User: I'd like to understand what makes a small binder better against human dUTP diphosphatase, the enzyme that breaks down dUTP and so helps keep uracil out of DNA. These are the two sequences; the target may be one domain of the full protein.

Target: MYVYPAMNSPKLRFSKITDRATTPTKGSKLSAGYDLYSAQDLAIEPKGYSLVKTDIRVAVPHGHYGRVAARSGLAVRHGIDVGAGVIDEDYRGNVGVVLFNHDKHTFYVLQGDRIAQLICEKISYPELEEDPELDIEETERGSAGFGSTGVRQKK

Starting binder, 89 residues: VSEEDQELIDRIVDAFEGIVEGFPDEVLEEIIEFIAPIADALRAERSFAKKSGDDDDDDEIEEIEFLIKLLNRMVLLLLRMLREKRARR

Computed backbone of the complex, before any changes:
């Protein structure tokens, strides 16, 4: 009787839509995510943005969503930001990366460039319940937000 | 730009590739450094033309956008050529 070692491990399954796609990679075994690669050559104007296709489809494992996250090298060297980065577990479309160019120079993307990373993050799927008697003041934060409990430390 | 303009850009870029094929990497880099600022300058000219609001400026804006797209395609081509040359040993 044999136990297959990988049967209980979650898998990030993918397929290439075109031959322009590049297989996602990890920098190391403990990297947070898989590198995503451009399937396109394009120019992003200063202060502009573009949707960059990867030409891959993914199946994010059950109980996770995919987060498309920035790579720090692009931000530091070129002023590139990543927008709109949620991939639902049941999404099977072309994975796209929105890149914002905050620099004053055109940013050029070649097919095969690493443009982002994909991180699979565990989540829950709670049912929505209306509670008209929800008392926000029962918590330390109450109705305060945006760091109001953690920024002004009282010791 | 129109679909006809796109096909014209493709033909010009193909001809440009034939001209620069075999150039040393240093020369390709110098061409990029020459072209890319021109595309940036044309974007500034486009912005000025848009502010005037004249209907005759729509044709000028289209011509500027054609040139910007052409120059960007030429830079992308040169960058790809440099990558392929460096990947080849």
């Amino acid at each position: 009787m044999y136990v297959y070692p990988a049967m209980n491990s979650p898998k990030l399954r993918f397929s290439k839509i075109t031959d322009r796609a590049t297989t996602p990679t990890k920098g190391s075994k403990l990297s947070a995510g898989y590198d995503l690669y451009s399937a396109q050559d394009l120019a992003i104007e200063p202060k502009g943005y573009s949707l960059v296709k990867t030409d891959i489809r993914v199946a994010v494992p059950h109980g996770h969503y995919g987060r498309v996250a920035a790579r720090s090298g692009l931000a530091v060297r070129h002023g590139i930001d990543v927008g709109a980065g949620v991939i639902d577990e049941d999404y099977r479309g072309n994975v796209g990366v929105v890149l914002f160019n905050h620099d004053k120079h055109t940013f050029y993307v070649l097919q095969g460039d690493r443009i982002a990373q994909l991180i699979c993050e565990k989540i829950s799927y709670p049912e929505l319940e209306e509670d008209p008697e929800l008392d926000i003041e029962e918590t330390e934060r109450g109705s305060a937000g945006f760091g109001s409990t953690g920024v002004r430390q009282k010791k | 730009v129109s679909e006809e303009d796109q096909e014209l850009i493709d033909r010009i870029v193909d001809a440009f590739e034939g001209i620069v094929e075999g150039f040393p990497d240093e020369v390709l880099e110098e061409i990029i450094e020459f072209i890319a600022p021109i595309a940036d300058a044309l974007r500034a000219e486009r912005s000025f033309a848009k502010k005037s609001g004249d209907d005759d400026d729509d044709d000028e804006i289209e011509e500027i956008e054609f040139l910007i797209k052409l120059l960007n395609r030429m830079v992308l081509l040169l960058l790809r050529m440099l990558r392929e040359k460096r990947a080849r040993r």

How does the starting design sit on the target?

Reply: It uses two helices. On helix 3, Leu76 packs against the target's Asp41, Leu42 and Tyr108, Val75 against Tyr108, and Leu79 against Tyr108 and Leu110. Asn72 touches the target's Ala43 and Tyr108, with a hydrogen bond to Tyr108. Further along, the binder's Arg80 forms a salt bridge with Asp41, while Arg83 packs on Leu110, bridges to Asp113 and hydrogen-bonds to the backbone of Gln111.

On helix 2, the binder's Asp40 hydrogen-bonds to the target's Thr106. Arg43 does too, and it also packs on Glu45 and Pro46 and pairs with Glu45's charge. Arg46 forms a second salt bridge with Glu45. The target thus offers a greasy strip along its strands, edged by loops carrying acidic groups.

The structures are modelled, and every effect on binding discussed here comes from a computed judgement of the interface, not a laboratory measurement.

User: Start with trial 1. If we introduced Asp40→Gln/Leu76→Val, should we expect the binder to improve?

Reply: No, a decline is predicted, so the starting design remains the current lead. Asp40's hydrogen bond to the target's Thr106 disappears, and Gln40 only grazes Lys104. Val76 still packs on Asp41, Leu42 and Tyr108, though it is a smaller side chain. The lost hydrogen bond may contribute, but the pair doesn't separate the two effects.

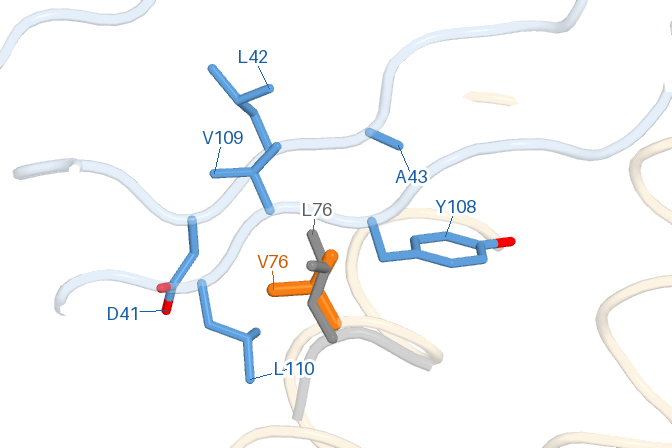
Leu76→Val on the binder, old side chain gray and new one orange, beside the target's Leu42 and Tyr108 in blue. The close-ups each come from a single predicted structure, whose polar contacts are dashed; the description keeps to bonds found in a majority of the models.

User: In trial 2, would Asp40→Asn/Arg83→Gln be considered an affinity-maturing change?

Reply: No, it is predicted to erode affinity, and the current lead is unchanged. Asn40 loses the hydrogen bond to the target's Thr106 and is left with slight contact to Pro46 and Lys104. Gln83 still packs on Leu110 but gives up both the salt bridge with Asp113 and the hydrogen bond to Gln111's backbone. Gln is neutral, so it can't replace Arg's charge pairing with Asp113, a plausible part of the decline.

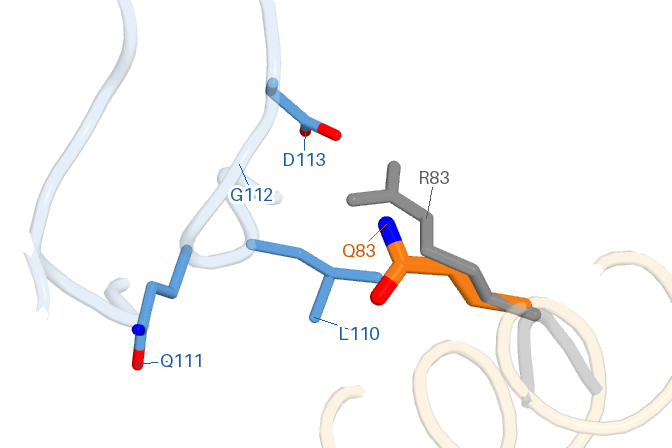
Arg83→Gln on the binder, near the target's Leu110, Gln111 and Asp113.

User: Here is a claim for trial 3: the Asp40→Thr/Arg83→Tyr variant is a better binder than the current lead. Agree or disagree?

Reply: Disagree; it is predicted to bind worse, and the starting design stays in front. Thr40 loses the hydrogen bond to the target's Thr106. Tyr83 has only marginal contact with Leu110, without Arg83's links to Gln111 and Asp113. The binder's Arg80 now packs on Leu110, but that evidently doesn't compensate. An aromatic ring brings no positive charge for Asp113, which probably hurts.

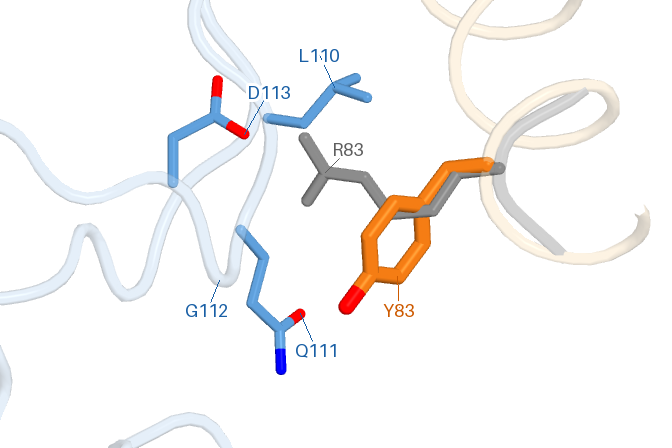
Arg83→Tyr on the binder, near the target's Leu110, Gln111 and Asp113.

User: Trial 4, true or false: Leu76→Met/Arg83→Ile would boost the binder's affinity for the target.

Reply: False; affinity is predicted to go down, and the current lead holds. Met76 keeps Leu76's contacts and adds the target's Leu110. Meanwhile Ile83 barely reaches Leu110 and loses the polar links to Gln111 and Asp113. Arg80 gains packing on Leu110 just as Leu79 loses it. The missing charge at 83 is a likely factor, though Met76 could also contribute.

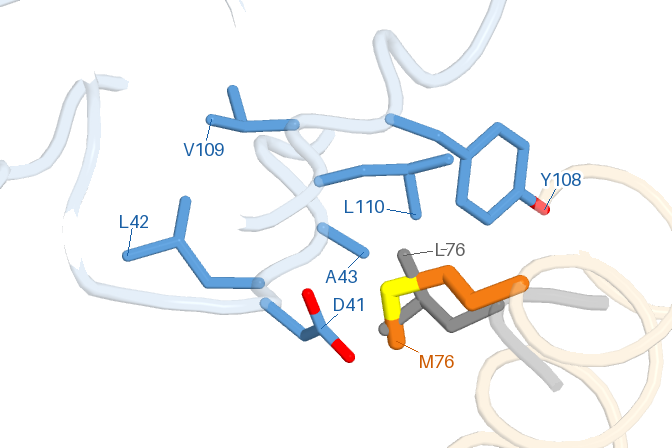
Leu76→Met on the binder, among the target's Asp41, Leu42, Tyr108 and Leu110.

User: For trial 5, if we introduced Asp10→Ile/Arg83→Lys, should we expect the binder to improve?

Reply: No, no meaningful change is predicted, so neither substitution is carried forward. Position 10, on helix 1, has no steady target contact before or after. Lys83 keeps everything Arg83 had: packing on the target's Leu110, the hydrogen bond to Gln111's backbone and the salt bridge with Asp113. Asp40 also gains a hydrogen bond to His105. Lys keeps the positive charge, which probably explains why so little shifts.

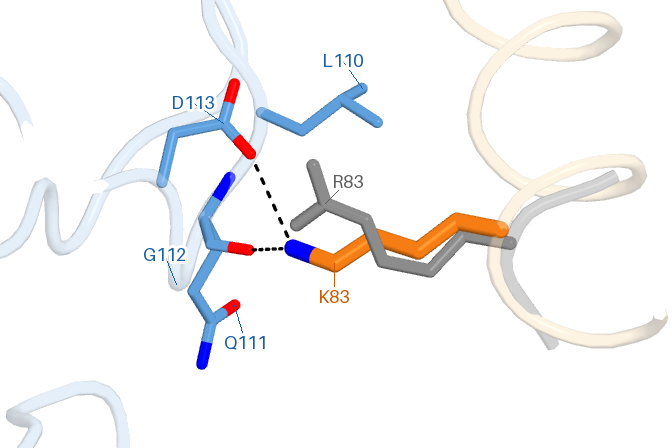
Arg83→Lys on the binder, near the target's Leu110, Gln111 and Asp113.

User: In trial 6, would Ala36→Ser/Asp40→Glu/Arg43→Lys/Arg80→Trp be considered an affinity-maturing change?

Reply: No, it is predicted to erode affinity, and the starting design remains the lead. Glu40 does well on paper, hydrogen-bonding to the target's Thr106 and its backbone and packing on Pro46. Lys43, however, keeps only packing on Glu45 and Pro46, losing its salt bridge and hydrogen bond. Trp80 trades the salt bridge with Asp41 for packing on Leu110, while Ser36 drops a faint touch on Tyr108. The lost charge pairs may outweigh the gains, but four substitutions moved together.

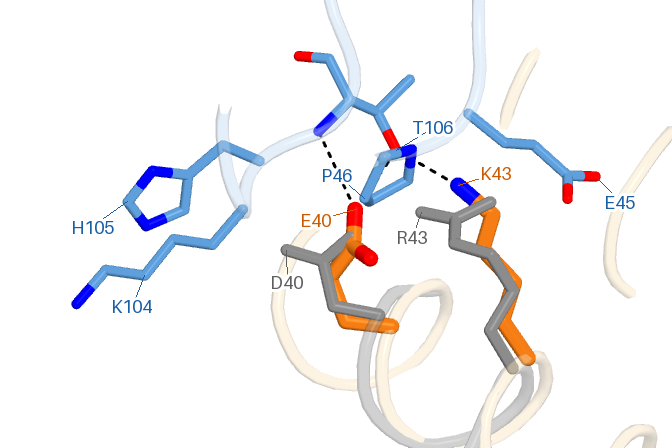
Asp40→Glu and Arg43→Lys on the binder, near the target's Glu45, Pro46 and Thr106.

User: The claim for trial 7 is that the Asp40→Glu/Arg43→Glu/Leu76→Phe/Arg80→Met variant is a better binder than the current lead. Agree or disagree?

Reply: Disagree; it is predicted to bind worse, and the lead doesn't change. Glu43 now sits close to the target's Glu45, like charge against like, though it keeps a hydrogen bond to Thr106. Glu40 contacts His105 and Thr106's backbone. Phe76 spreads over Asp41, Leu42, Ala43, Tyr108 and Leu110, while Asn72 loses Ala43. Met80 packs on Leu110 but can't pair with Asp41. Repulsion at Glu45 is a reasonable suspect, not an isolated cause.

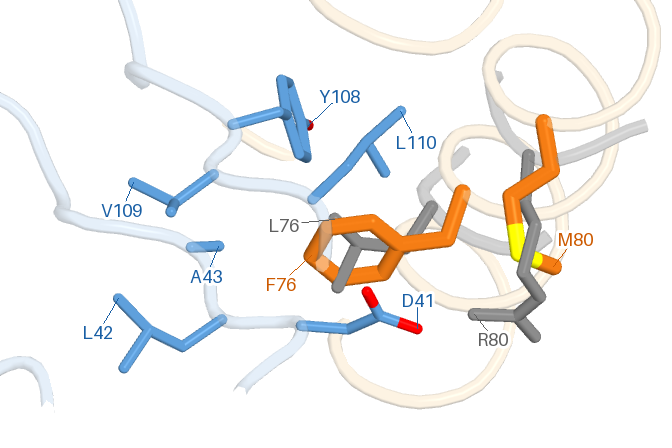
Leu76→Phe and Arg80→Met on the binder, near the target's Asp41, Leu42, Tyr108 and Leu110.

User: Trial 8, true or false: Glu21→Ala/Ala39→Leu/Asn72→His/Arg83→Lys would boost the binder's affinity for the target.

Reply: True, affinity is predicted to go up, and all four substitutions become part of the current lead. His72 packs on the target's Ala43, Glu45 and Tyr108, giving up Asn72's hydrogen bond. Lys83 keeps Leu110 and Asp113 but not the link to Gln111. Leu39 lightly touches Tyr108, and position 21, in a loop, has no steady contact either way. Elsewhere Asp40 loses its hydrogen bond to Thr106, Arg43 stops packing on Glu45, and the binder's Glu65 comes near that same acid. These contacts don't explain the gain, and no single substitution can claim it.

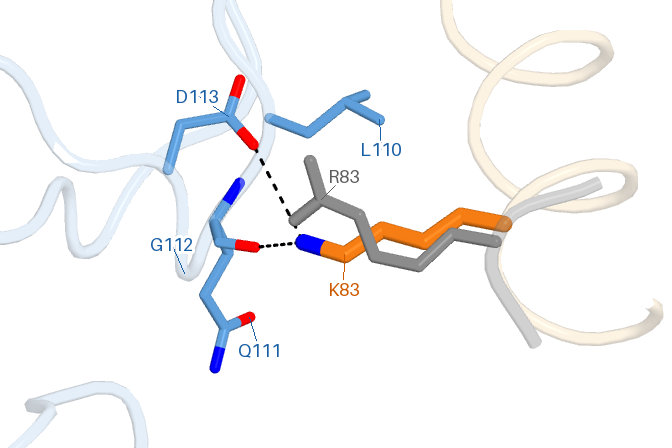
Arg83→Lys on the binder, near the target's Leu110, Gln111 and Asp113.

User: Building on that lead, trial 9: if we introduced Val75→Tyr/Arg80→Tyr, should we expect the binder to improve?

Reply: No, a steep decline is predicted, and the trial 8 design stays in place. In that lead, Val75 packs on the target's Tyr108, and Arg80 pairs with Asp41 and hydrogen-bonds to Gln111's backbone. The variant has no dependable modelled placement, so its new contacts can't be read. Tyr80 lacks the charge to pair with Asp41, which may be part of the problem.

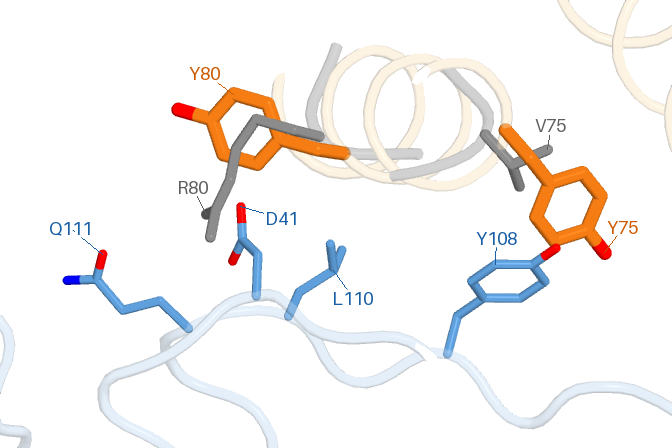
Val75→Tyr and Arg80→Tyr on the binder, laid onto the earlier design's pose near the target's Asp41, Tyr108 and Gln111.

User: In trial 10, would Gln6→Arg/Asp10→Arg/Ile31→Leu/Leu77→Thr be considered an affinity-maturing change?

Reply: No, affinity is predicted to stay flat, so the lead keeps its original residues there. None of the four positions, spread over all three helices, has steady target contact before or after. The one reported difference is a new hydrogen bond from the binder's Arg73 to the backbone of the target's Asp41. Changes away from the interface plausibly have little direct effect.

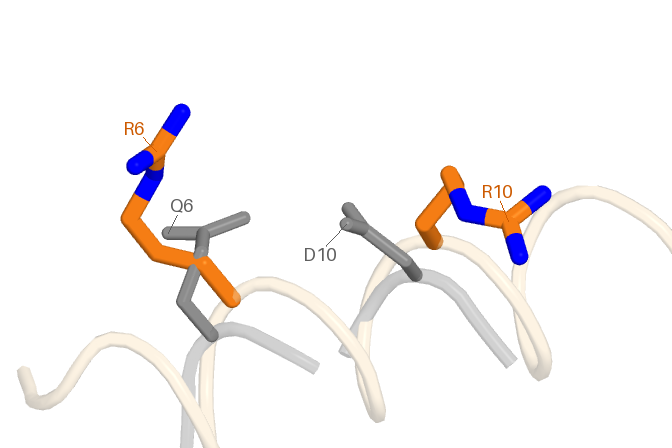
Gln6→Arg and Asp10→Arg on the binder, with no target residue close enough to be drawn.

User: The trial 11 claim: the Leu39→Val/Arg46→Tyr/Leu76→Ile/Arg80→Met variant is a better binder than the current lead. Agree or disagree?

Reply: Disagree; it is predicted to bind far worse, and the trial 8 design still leads. The substitutions replace two arginines that pair with the target's Glu45 and Asp41, along with Leu76 at the greasy strip. No trustworthy pose emerges for the variant, so its contacts remain unknown. Losing two positive charges opposite acids is a likely contributor.

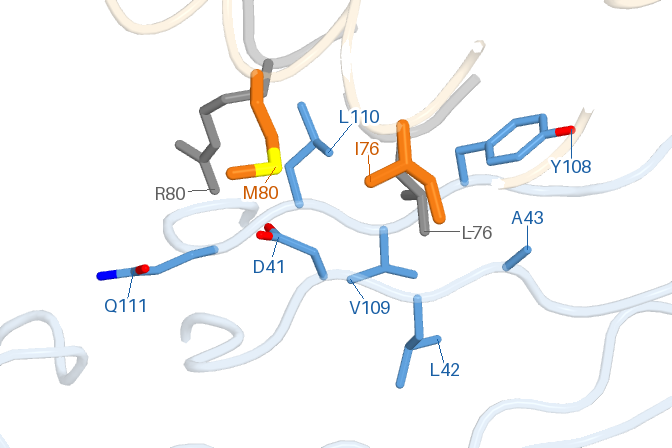
Leu76→Ile and Arg80→Met on the binder, near the target's Asp41, Leu42, Tyr108 and Leu110.

User: Trial 12, true or false: Arg43→Val/His72→Thr/Val75→Tyr/Lys83→Ala would boost the binder's affinity for the target.

Reply: False; affinity is predicted to go down sharply, and the lead stands. Val43 packs on the target's Glu45 and Pro46 but loses the salt bridge and the hydrogen bond to Thr106. Thr72 retains only a brush with Ala43, and Ala83 a brush with Leu110, without the Asp113 salt bridge. Tyr75 still packs on Tyr108. Asp40 gains hydrogen bonds to His105 and Thr106's backbone, and Leu39 packs on Tyr108. The shrunken side chains at 72 and 83 probably cost contact.

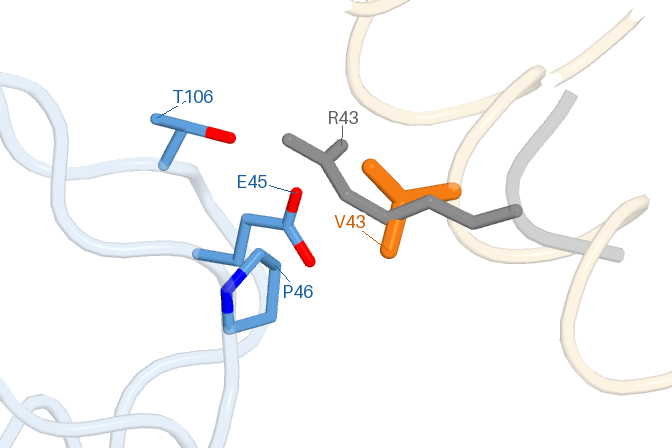
Arg43→Val on the binder, near the target's Glu45, Pro46 and Thr106.

User: For trial 13, if we introduced Arg80→Lys/Lys83→Trp, should we expect the binder to improve?

Reply: No, a large decline is predicted, and nothing is carried forward. Lys80 preserves the positive charge, but Trp83 removes the one that pairs with the target's Asp113. That loss may matter, yet the model gives no reliable placement, so neither substitution can be singled out.

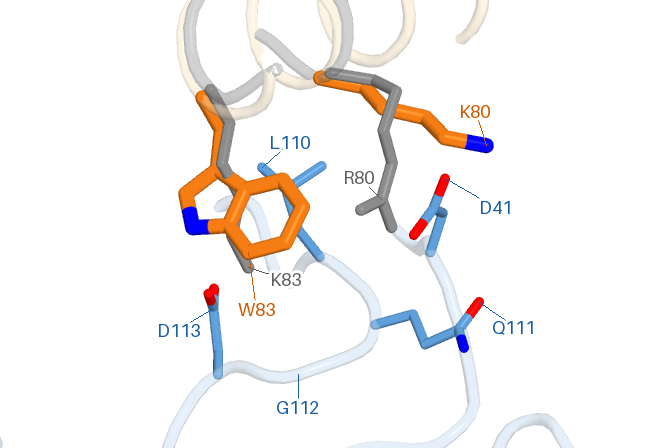
Arg80→Lys and Lys83→Trp on the binder, laid onto the earlier design's pose near the target's Asp41, Leu110 and Asp113.

User: In trial 14, would Leu39→Ala/Arg43→Ile be considered an affinity-maturing change?

Reply: Yes, it is predicted to mature affinity, and both substitutions join the current lead. Ile43 loses Arg43's salt bridge and hydrogen bond but packs on the target's Glu45 and Pro46. Ala39, the starting residue restored, still lightly touches Tyr108. Asp40 gains contact with His105 and hydrogen bonds to His105 and Thr106's backbone. Glu65 no longer crowds Glu45, though His72 stops packing there. A nonpolar side chain plausibly suits Pro46, but the two substitutions aren't separated.

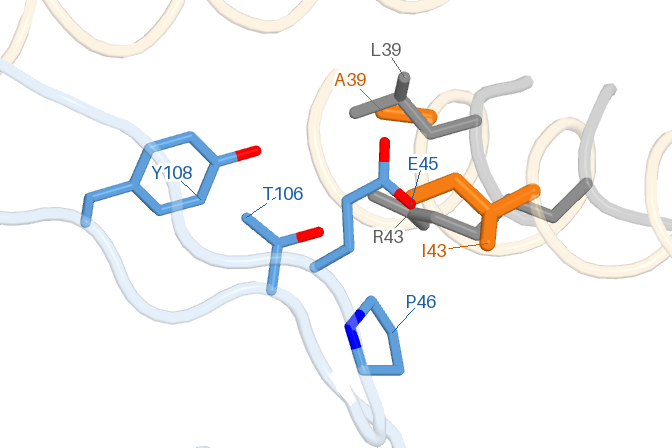
Leu39→Ala and Arg43→Ile on the binder, near the target's Glu45, Pro46 and Tyr108.

User: From this new lead, the trial 15 claim is that the Ala39→Gly/Arg46→Ala/Ile68→Arg/Leu76→Val variant is a better binder. Agree or disagree?

Reply: Disagree; it is predicted to bind far worse, and the trial 14 design remains ahead. Ala46 drops the salt bridge with the target's Glu45, while Arg68 creates one there, so that charge pair is moved rather than lost. Val76 loses Leu42, Gly39 loses its light touch on Tyr108, and His72 loses a hydrogen bond to Thr106. Val's smaller size may weaken the greasy contact, though the combination hides each share.

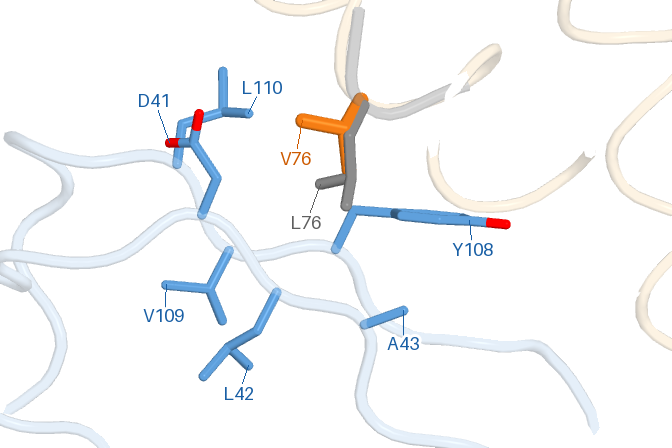
Leu76→Val on the binder, near the target's Asp41, Leu42 and Tyr108.

User: Trial 16, true or false: Ala39→Leu/Asp40→Glu/Leu76→Glu/Lys83→Glu would boost the binder's affinity for the target.

Reply: False; affinity is predicted to fall a long way, and the lead is untouched. Before the change, Leu76 packs on the target's Asp41, Leu42 and Tyr108, and Lys83 pairs with Asp113. Glu76 puts a charge where a greasy side chain sat, and Glu83 reverses the charge facing an acid. Both are likely harmful, but the variant's pose is too uncertain to show its contacts.

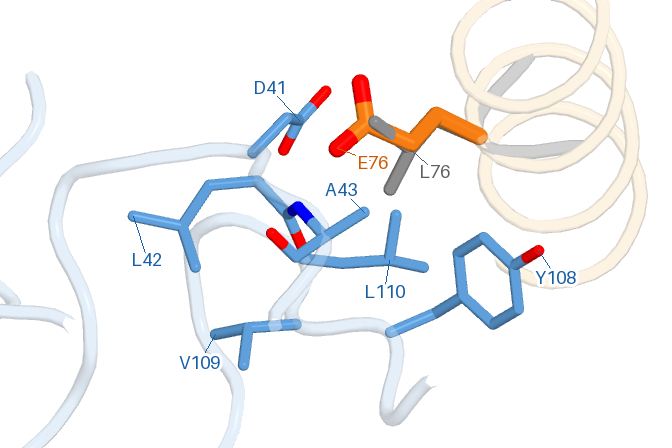
Leu76→Glu on the binder, laid onto the earlier design's pose near the target's Asp41, Leu42 and Tyr108.

User: For trial 17, if we introduced Ala39→Arg/Leu76→Met, should we expect the binder to improve?

Reply: No, a large decline is predicted, and the trial 14 design stays the lead. Arg39 gains a hydrogen bond to the target's Thr106, and Met76 keeps Leu76's contacts while adding Leu110. In exchange, His72 loses its hydrogen bond and packing at Thr106 and its packing on Tyr108. The bulk of Arg39 may disturb that neighborhood, but the contacts alone don't settle it.

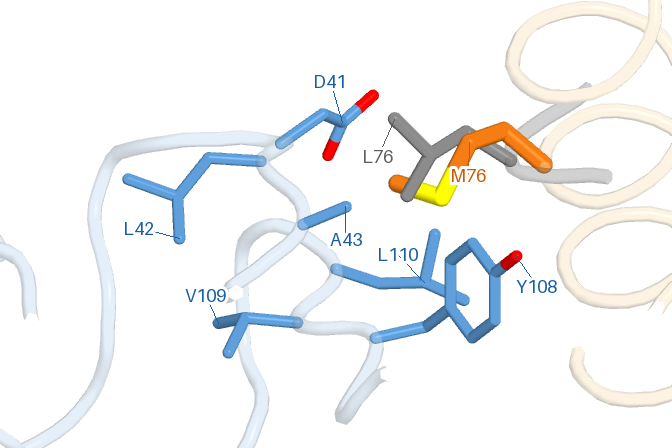
Leu76→Met on the binder, near the target's Asp41, Leu42, Tyr108 and Leu110.

User: In trial 18, would Ile43→Lys/Val75→Tyr be considered an affinity-maturing change?

Reply: No, it is predicted to erode affinity severely, and neither substitution is kept. Lys43 gains a hydrogen bond to the target's Thr106 and still packs on Glu45, but loses Pro46. Tyr75 keeps packing on Tyr108. Asp40 loses its contacts with His105 and its hydrogen bond to Thr106's backbone, while His72 packs on Glu45. Swapping greasy Ile for charged Lys beside Pro46 may hurt, with Tyr75 an equally open suspect.

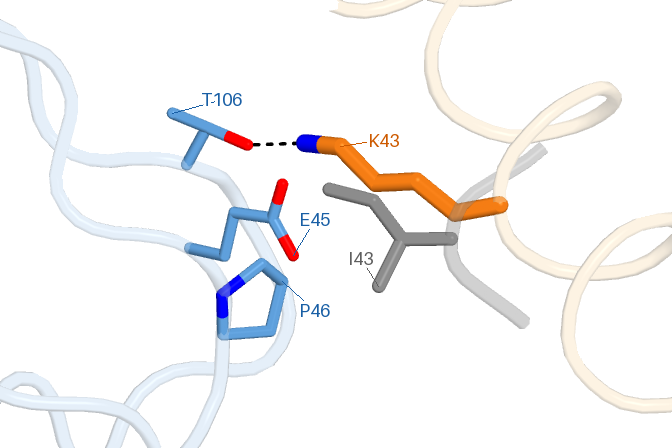
Ile43→Lys on the binder, near the target's Glu45, Pro46 and Thr106.

User: Which design comes out on top, and what has changed since the start?

Reply: The trial 14 design is the overall best, predicted to be far better than the starting one. Its net changes are Glu21→Ala, Arg43→Ile, Asn72→His and Arg83→Lys.

Best binder: VSEEDQELIDRIVDAFEGIVAGFPDEVLEEIIEFIAPIADALIAERSFAKKSGDDDDDDEIEEIEFLIKLLHRMVLLLLRMLKEKRARR

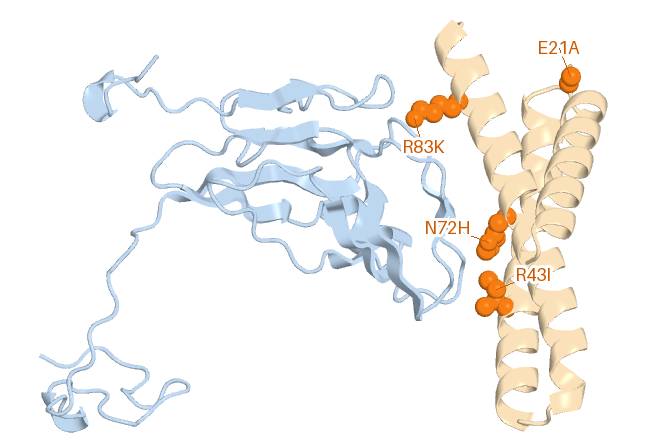
The whole complex, target pale blue and binder pale orange, with side chains that differ from the start shown as orange spheres.

User: So what does this target want from a binder?

Reply: The predictions favor a greasy center with well-placed charges around it. Keep Leu76 against the target's Asp41, Leu42 and Tyr108: Val, Ile, Met, Phe and Glu all appear only in declining combinations, even when contacts are kept or added. Val75 and Leu79 support that center. Tyr75 features in three steep declines, always with company, so it is best avoided.

At 83, favor a positive side chain for Asp113 that also packs on Leu110. Lys serves at least as well as Arg in the combinations tried, while neutral or acidic replacements accompany declines. Keep Arg80 near Asp41 and Arg46 near Glu45; every replacement tried there comes with a loss, though never alone.

On helix 2, Asp40 suits His105 and Thr106, and even Glu, which can make similar hydrogen bonds, appears only in losing sets. Ile43 beside Pro46 and His72 near Ala43, Thr106 and Tyr108 belong to the best design, but their separate benefits are unproven. Keep 39 small in this context, since Gly, Leu and Arg there all join steep declines from the best design. Above all, don't judge a substitution by contact count alone: several variants gain contacts and are still predicted to bind worse.